A binder for this site on 4a-hydroxytetrahydrobiopterin dehydratase has a mixed surface to cover. Aromatic and aliphatic side chains spread across a helix, a strand and nearby loops, interspersed with acidic groups and polar backbone. Shielding the oily parts from water is favorable, but burying a polar group is costly unless it finds a new partner.

Target sequence: MRRRSLRPPADSVRPKGWSENSKHGWLEREVEFRDFAAALEFVNRVAEIAEELNHHPDILLHGWNRVRITSWSHDVGDITDRDHALAGRINTLING

Starting minibinder, 63 residues: GSEPEYVSKAQAEDIMRYFRSKGAKESVENGIYKFTYDTKYIRVDAIYDEKEKTLEHITYFKR

In silico complex, binder last:
């Protein structure tokens, strides 16, 4: 488990529940669901959001009920406002 | 795609039942089950190896 940063808190800019990998330049979130059906429905909803925002994350469905979302901006090779927007929309999906 | 991961028999049955309920394309050869699940925006290919009891997924955005 990585410790939180002591410089400007990464959490103050980072979307809630997402980890930031500054070495690789991406935002990442792992979500676990009750069963496979819930995980796959979540994947479908993320895909809808990605299409609406015209910004597509990497989606890894694994462990039968787990989904890892990784988002970064390929044209920049790093995290941008588009990645934060996507993460925020996904958070609304998870929390709402 | 995911790396193959162990799944229980009950989990495999639930996954296969779900794919079948959604009309996923299915093929079986030598105990290897392959499913193709398509929606408007994504495709999920899943491979269940009955002998090894492993499941692997590959998720794509359709373009």
């Amino acid at each position: 488990m990585r410790r939180r940063s002591l410089r400007p808190p990464a959490d103050s800019v980072r979307p809630k529940g997402w980890s930031e990998n500054s070495k690789h330049g991406w935002l990442e979130r792992e979500v676990e669901f009750r069963d496979f059906a819930a995980a796959l429905e979540f994947v479908n909803r993320v895909a809808e959001i990605a299409e609406e925002l015209n910004h597509h994350p990497d989606i890894l469905l694994h462990g039968w009920n787990r989904v890892r979302i990784t988002s970064w901006s390929h044209d920049v090779g790093d995290i941008t406002d588009r990645d934060h927007a996507l993460a925020g929309r996904i958070n609304t999906l998870i929390n709402g | 795609g995911s790396e193959p991961e162990y799944v229980s028999k009950a989990q495999a049955e639930d996954i296969m039942r779900y794919f079948r309920s959604k009309g996923a394309k299915e093929s079986v050869e030598n105990g290897i089950y392959k499913f193709t699940y398509d929606t408007k925006y994504i495709r999920v290919d899943a491979i269940y190896d009955e002998k090894e009891k492993t499941l692997e997924h590959i998720t794509y955005f359709k373009r």

All structures and binding outcomes here are computed predictions, and none has been measured.

In the starting model, the binder's first helix lies against target Phe36, Ala37, Leu40 and Trp64. Its fourth strand runs past target Ile59 and Leu61, while binder Tyr37, Tyr41 and Ile42 meet the target helix.

## Design 1: positions 7, 44 and 57

With valine 7 to tyrosine, valine 44 to glycine and histidine 57 to glutamine, the binder is predicted to hold the target far more loosely. No reliable bound arrangement emerges. Binder His57 had rested against target Phe36 and Leu61, hydrogen-bonding to the latter's backbone, while both valines only grazed the target. Losing that ring, or loosening a strand with glycine, could be responsible. The starting design stays.

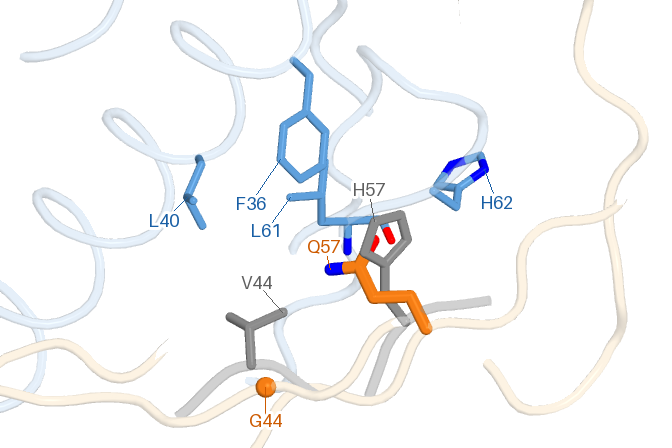
Histidine 57 to glutamine and valine 44 to glycine near target Phe36, Leu40 and Leu61, with old side chains gray, new ones orange and target residues blue. Throughout, dashed lines are the polar contacts of just the one model drawn; the text goes by what most predictions agree on, which may be fewer bonds.

## Design 2: position 15

The isoleucine 15 to valine variant is expected to bind better. Although a carbon smaller, this helix residue still touches target Phe36 and Trp64. Neighboring binder Asp14 now reaches Trp64 and hydrogen-bonds to the Phe36 backbone, while binder His57 loses its bond to target Leu61. The smaller side chain may let the helix settle closer. Val15 is carried forward.

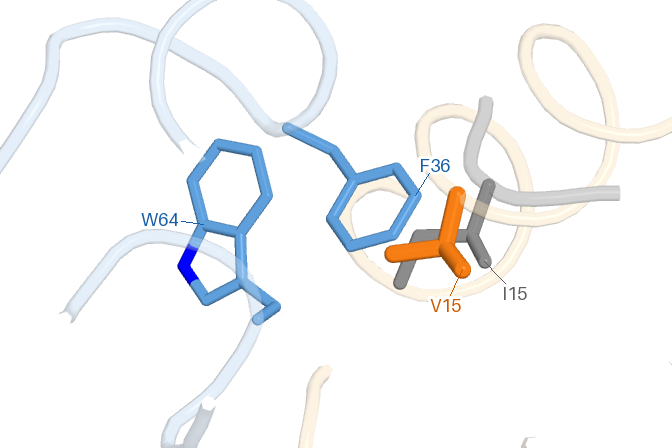
Isoleucine 15 to valine beside target Phe36 and Trp64.

## Design 3: positions 1, 15 and 18

The sequence containing glycine 1 to threonine, valine 15 to alanine and tyrosine 18 to histidine is predicted to bind far more weakly. Its position on the target is too uncertain to assign contacts. Binder Gly1 was peripheral, but Val15 and Tyr18 both covered target Phe36, so shrinking them together may weaken the helix's grip. All three changes are dropped.

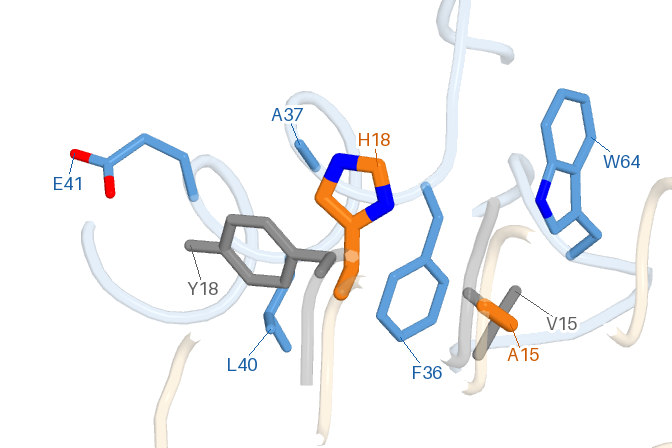
Tyrosine 18 to histidine and valine 15 to alanine near target Phe36, Leu40 and Trp64.

## Design 4: positions 15 and 18

In the calculations, valine 15 to isoleucine with tyrosine 18 to histidine appears to compromise binding. Binder His18 touches target Phe36 and Ala37 but falls short of Leu40. With isoleucine restored, binder Asp14 loses its contacts and His57 regains its backbone bond. That reversal alone could explain the decline, leaving histidine's share uncertain. Design 2 remains the best design so far.

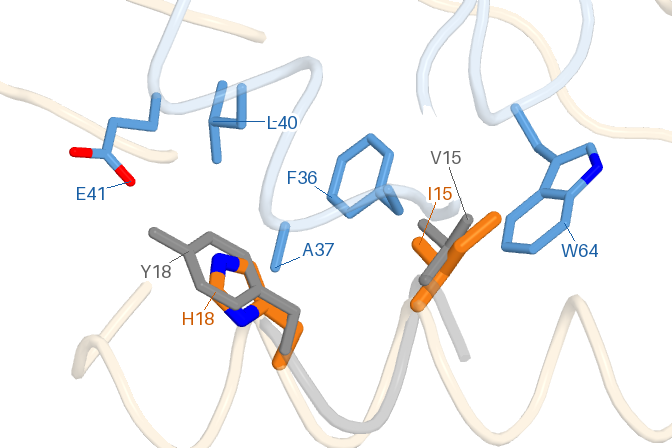
Tyrosine 18 to histidine and valine 15 to isoleucine near target Phe36, Ala37, Leu40 and Trp64.

## Design 5: positions 59 and 60

With threonine 59 to valine and tyrosine 60 to glutamate, the modelled interaction is reinforced. Valine swaps threonine's hydroxyl for a methyl, keeping the branched shape that suits strands, and touches target Leu61 as well as Ile59. That hydrophobic match is the likelier cause, since position 60 makes no lasting target contact, but neither change is tested alone. Both are kept, although binder Ser2 loses touch with target His62.

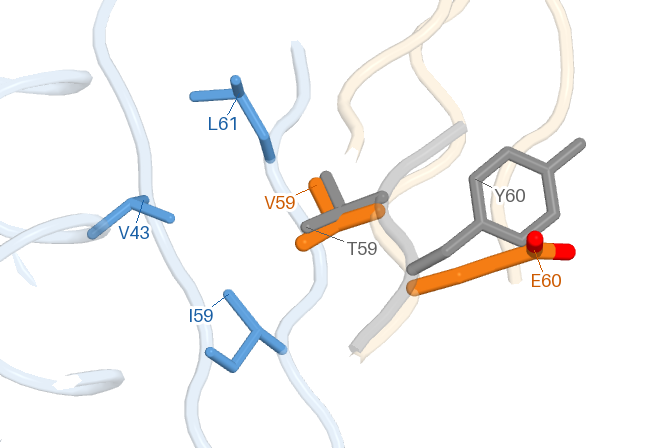
Threonine 59 to valine and tyrosine 60 to glutamate, with target Val43, Ile59 and Leu61.

## Design 6: position 27

With serine 27 to threonine, predicted binding is about level with the best design so far. Neither side chain engages the target from this spot on the first strand, so an extra methyl has little to offer. Ser27 stays.

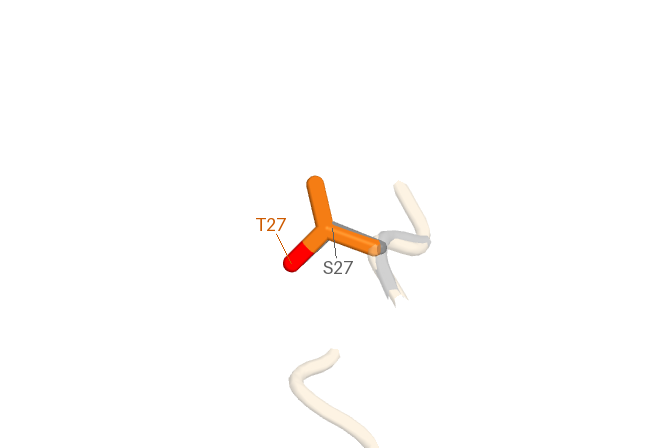
Serine 27 to threonine, with no target residue close enough to draw.

## Design 7: positions 39 and 63

The threonine 39 to asparagine and arginine 63 to lysine variant is expected to bind about equally well. Loop residue 39 goes from skimming target Asn44 to hydrogen-bonding with it, while position 63 stays unengaged. An exposed hydrogen bond often just replaces one with water, which may apply here. Neither change is kept.

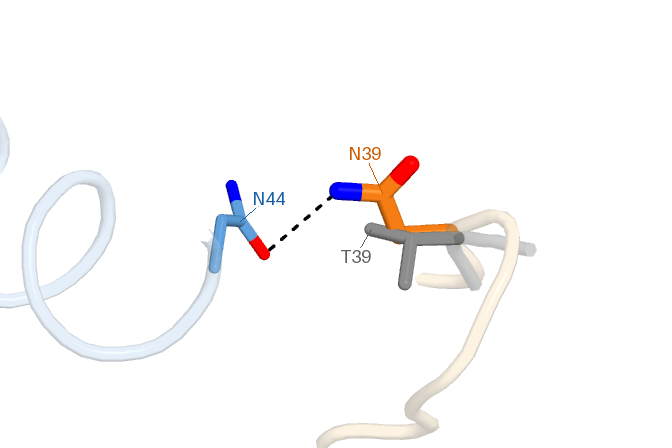
Threonine 39 to asparagine beside target Asn44.

## Design 8: positions 14, 41 and 57

The sequence containing aspartate 14 to isoleucine, tyrosine 41 to arginine and histidine 57 to isoleucine has essentially unchanged computed affinity. Binder Arg41 lies against target Ala47, Glu48 and Glu51 as tyrosine did, with no salt bridge despite its complementary charge. Ile57 preserves contact with target Phe36 and Leu61, whereas Ile14 gives up the bond to the Phe36 backbone. Gains and losses may cancel, and Design 5 stands.

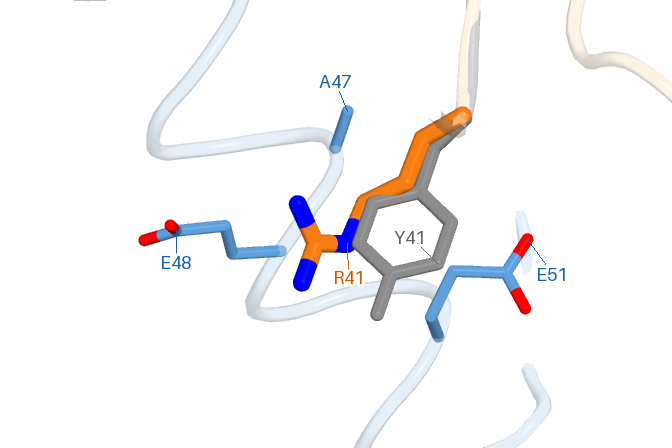
Tyrosine 41 to arginine against target Ala47, Glu48 and Glu51.

## Design 9: positions 7 and 19

As modelled, valine 7 to histidine with phenylalanine 19 to methionine appears to weaken binding. Met19 still touches target Phe36, but binder positions 7 and 15 lose touch with Trp64, while binder Val44 gains target Leu40. Flexible methionine may support the helix's fit less well than a rigid ring, though His7 could also contribute. Both are discarded.

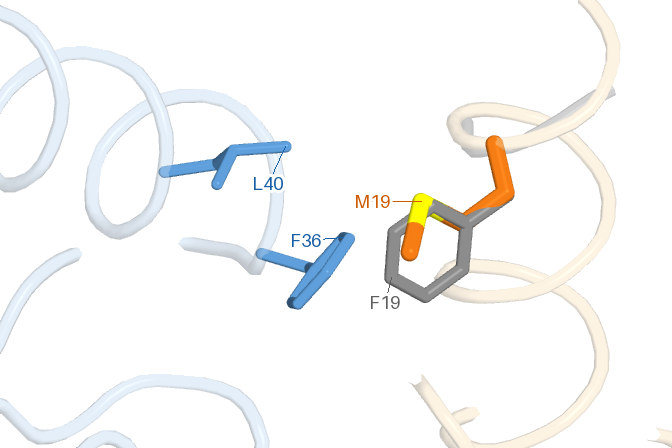
Phenylalanine 19 to methionine near target Phe36 and Leu40.

## Design 10: position 11

After glutamine 11 to glycine, the predicted interaction is about as strong as before. This helix position gives up most of its contact with target Trp64. Elsewhere, binder Val7 reaches target Gly63, and binder Thr39 replaces Tyr37 as the hydrogen-bond partner of target Asn44. The glutamine contact seems either minor or replaceable. The change is not adopted.

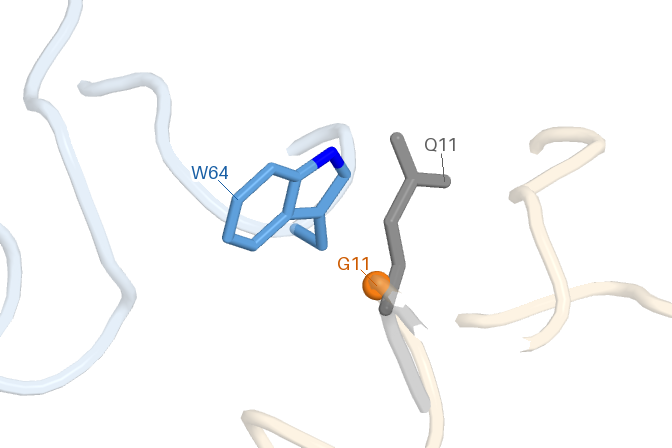
Glutamine 11 to glycine beside target Trp64.

## Design 11: positions 34, 46 and 58

With lysine 34 to arginine, alanine 46 to threonine and isoleucine 58 to alanine, the binder is predicted to hold the target more tightly. None of these strand positions contacts the target consistently, before or after, so their own contacts do not explain it. Binder Ser2 and His57 gain contact with target His62, and binder Glu5 trades its hydrogen bond to target Gly63 for packing, suggesting a subtle shift in the sheet. All three changes are carried forward.

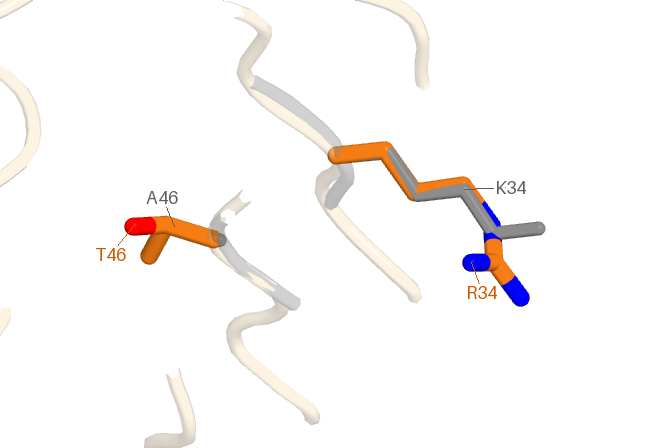
Lysine 34 to arginine and alanine 46 to threonine, with no target residue near enough to show.

## Design 12: position 15

The valine 15 to alanine variant is expected to remain about as able to bind. Alanine keeps target Phe36 but loses Trp64, which instead hydrogen-bonds with binder Asp14 and the Gln11 backbone, perhaps in compensation. This suggests alanine alone does not explain Design 3, although the surrounding sequence now differs. Val15 stays.

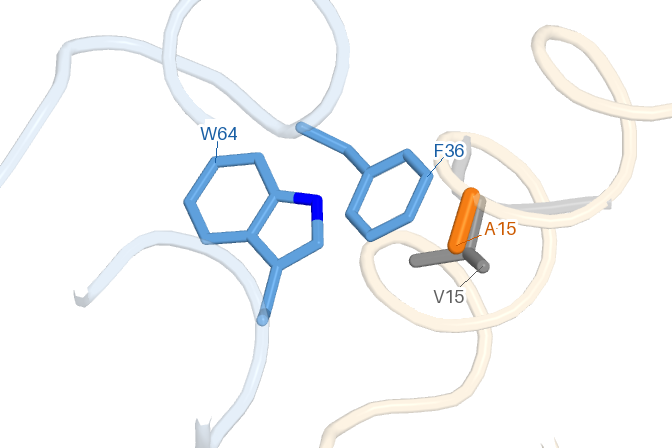
Valine 15 to alanine beside target Phe36 and Trp64.

## Design 13: positions 5, 18 and 55

The sequence containing glutamate 5 to aspartate, tyrosine 18 to glutamine and leucine 55 to tyrosine is predicted to bind far more loosely. Asp5 stays against target His62 and Gly63, shifting its hydrogen bond to the Gly63 backbone. Gln18 misses target Leu40, and Tyr55, on the fourth strand, loses leucine's contact with target Trp64. Reduced hydrophobic cover is a plausible cause, though no single change is isolated. None is retained.

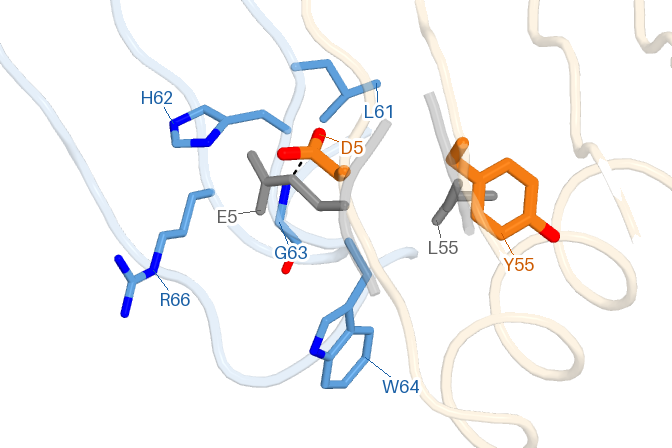
Glutamate 5 to aspartate and leucine 55 to tyrosine near target His62, Gly63 and Trp64.

## Design 14: positions 57 and 61

By computation, histidine 57 to tryptophan with phenylalanine 61 to tyrosine appears to impair binding. Trp57 extends to target Trp64, and binder Tyr18 and Lys22 gain polar links to target Glu41. Tyr61, however, loses phenylalanine's close fit with target Ala50 and Pro57, hydrogen-bonding to the Pro57 backbone instead. Its hydroxyl may suit this largely nonpolar recess poorly, or tryptophan may displace binder Ser2 and Glu5, which both leave target His62. Design 11 stands.

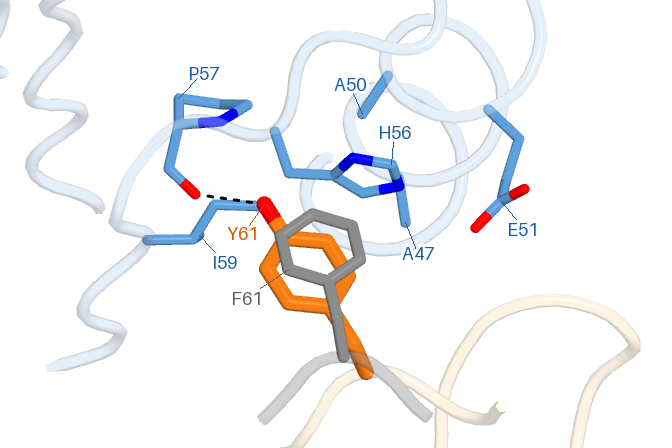
Phenylalanine 61 to tyrosine among target Ala47, Ala50, His56, Pro57 and Ile59.

## Design 15: position 14

After aspartate 14 to glutamate, the modelled binding strength is largely undisturbed. The longer side chain keeps the bond to the target Phe36 backbone and adds one to Trp64, but approaches the target's negatively charged Asp35. Repulsion, along with binder Val15 losing Trp64, may offset the gain. Asp14 stays.

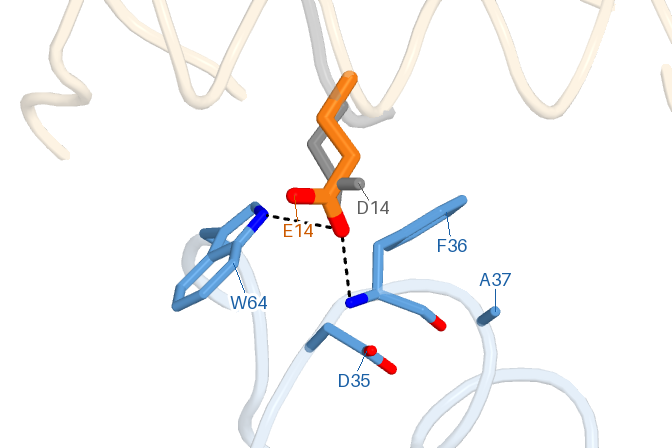
Aspartate 14 to glutamate near target Asp35, Phe36 and Trp64.

## Design 16: positions 2 and 39

With serine 2 to methionine and threonine 39 to leucine, the binder is predicted to bind much like the best design so far. Met2 leaves target His62 and only brushes Leu60. Leu39 settles against target Asn44, which loses its hydrogen bond from binder Tyr37. These loop changes seem to exchange contacts of similar worth, and neither is kept.

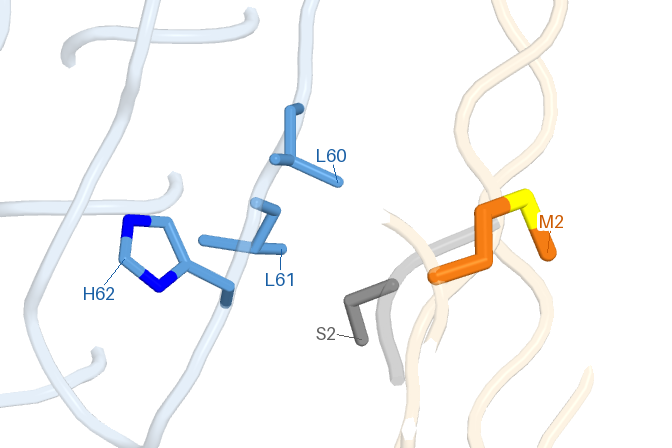
Serine 2 to methionine near target Leu60, Leu61 and His62.

## Design 17: position 57

The histidine 57 to lysine variant is expected to bind less well. Lysine retains contact with target Phe36, Leu61 and His62 and the bond to the Gly63 backbone, while binder Glu5 moves its hydrogen bond from His62 to Gly63. The contacts alone explain little. A flexible, charged side chain probably costs more to hold against this hydrophobic patch, consistent with uncharged isoleucine being tolerated in Design 8. His57 stays.

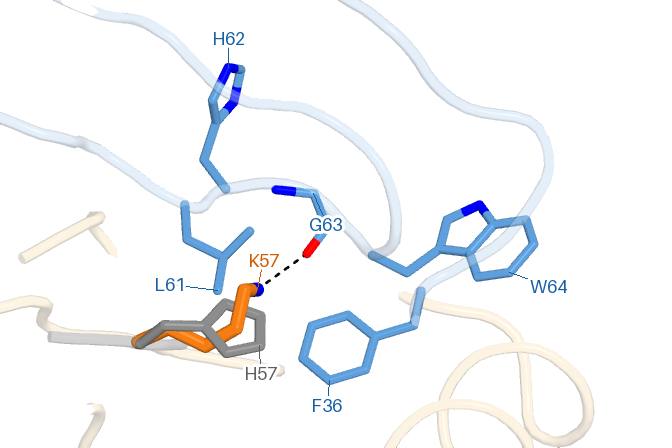
Histidine 57 to lysine among target Phe36, Leu61, His62 and Gly63.

## What the target asks of a binder

Design 11 is the best overall and is predicted to bind far better than the start. It carries isoleucine 15 to valine, lysine 34 to arginine, alanine 46 to threonine, isoleucine 58 to alanine, threonine 59 to valine and tyrosine 60 to glutamate, and its interface is modelled with confidence.

Final sequence: GSEPEYVSKAQAEDVMRYFRSKGAKESVENGIYRFTYDTKYIRVDTIYDEKEKTLEHAVEFKR

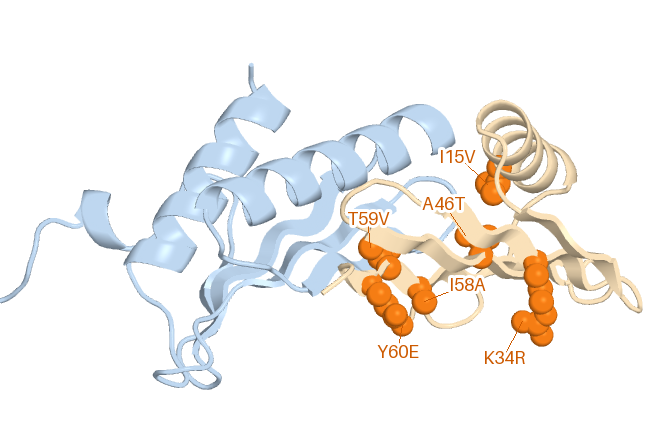
The final complex, with the target pale blue, the binder pale orange and side chains that differ from the start as orange spheres.

The predictions favor closely fitted hydrophobic cover for target Phe36, Leu40 and Trp64. On the binder helix, that means a small nonpolar residue at 15 and the rings of Tyr18 and Phe19, with an acid at 14 able to bond to the target backbone. Along the fourth strand, they favor Leu55 against target Trp64, a compact uncharged residue at 57, Val59 over target Ile59 and Leu61, and Phe61 beside target Ala50 and Pro57. The preferences at 15 and 57 have support from single changes, while those at 18, 19, 55, 59 and 61 are inferred from combinations. Strand residues away from the interface also appear to matter.

The predictions argue against lysine at 57 and, less directly, against shorter polar residues at 18 or tyrosine at 55 and 61. Extra hydrogen bonds at the rim bring no clear predicted gain, so the fit of the nonpolar center comes first.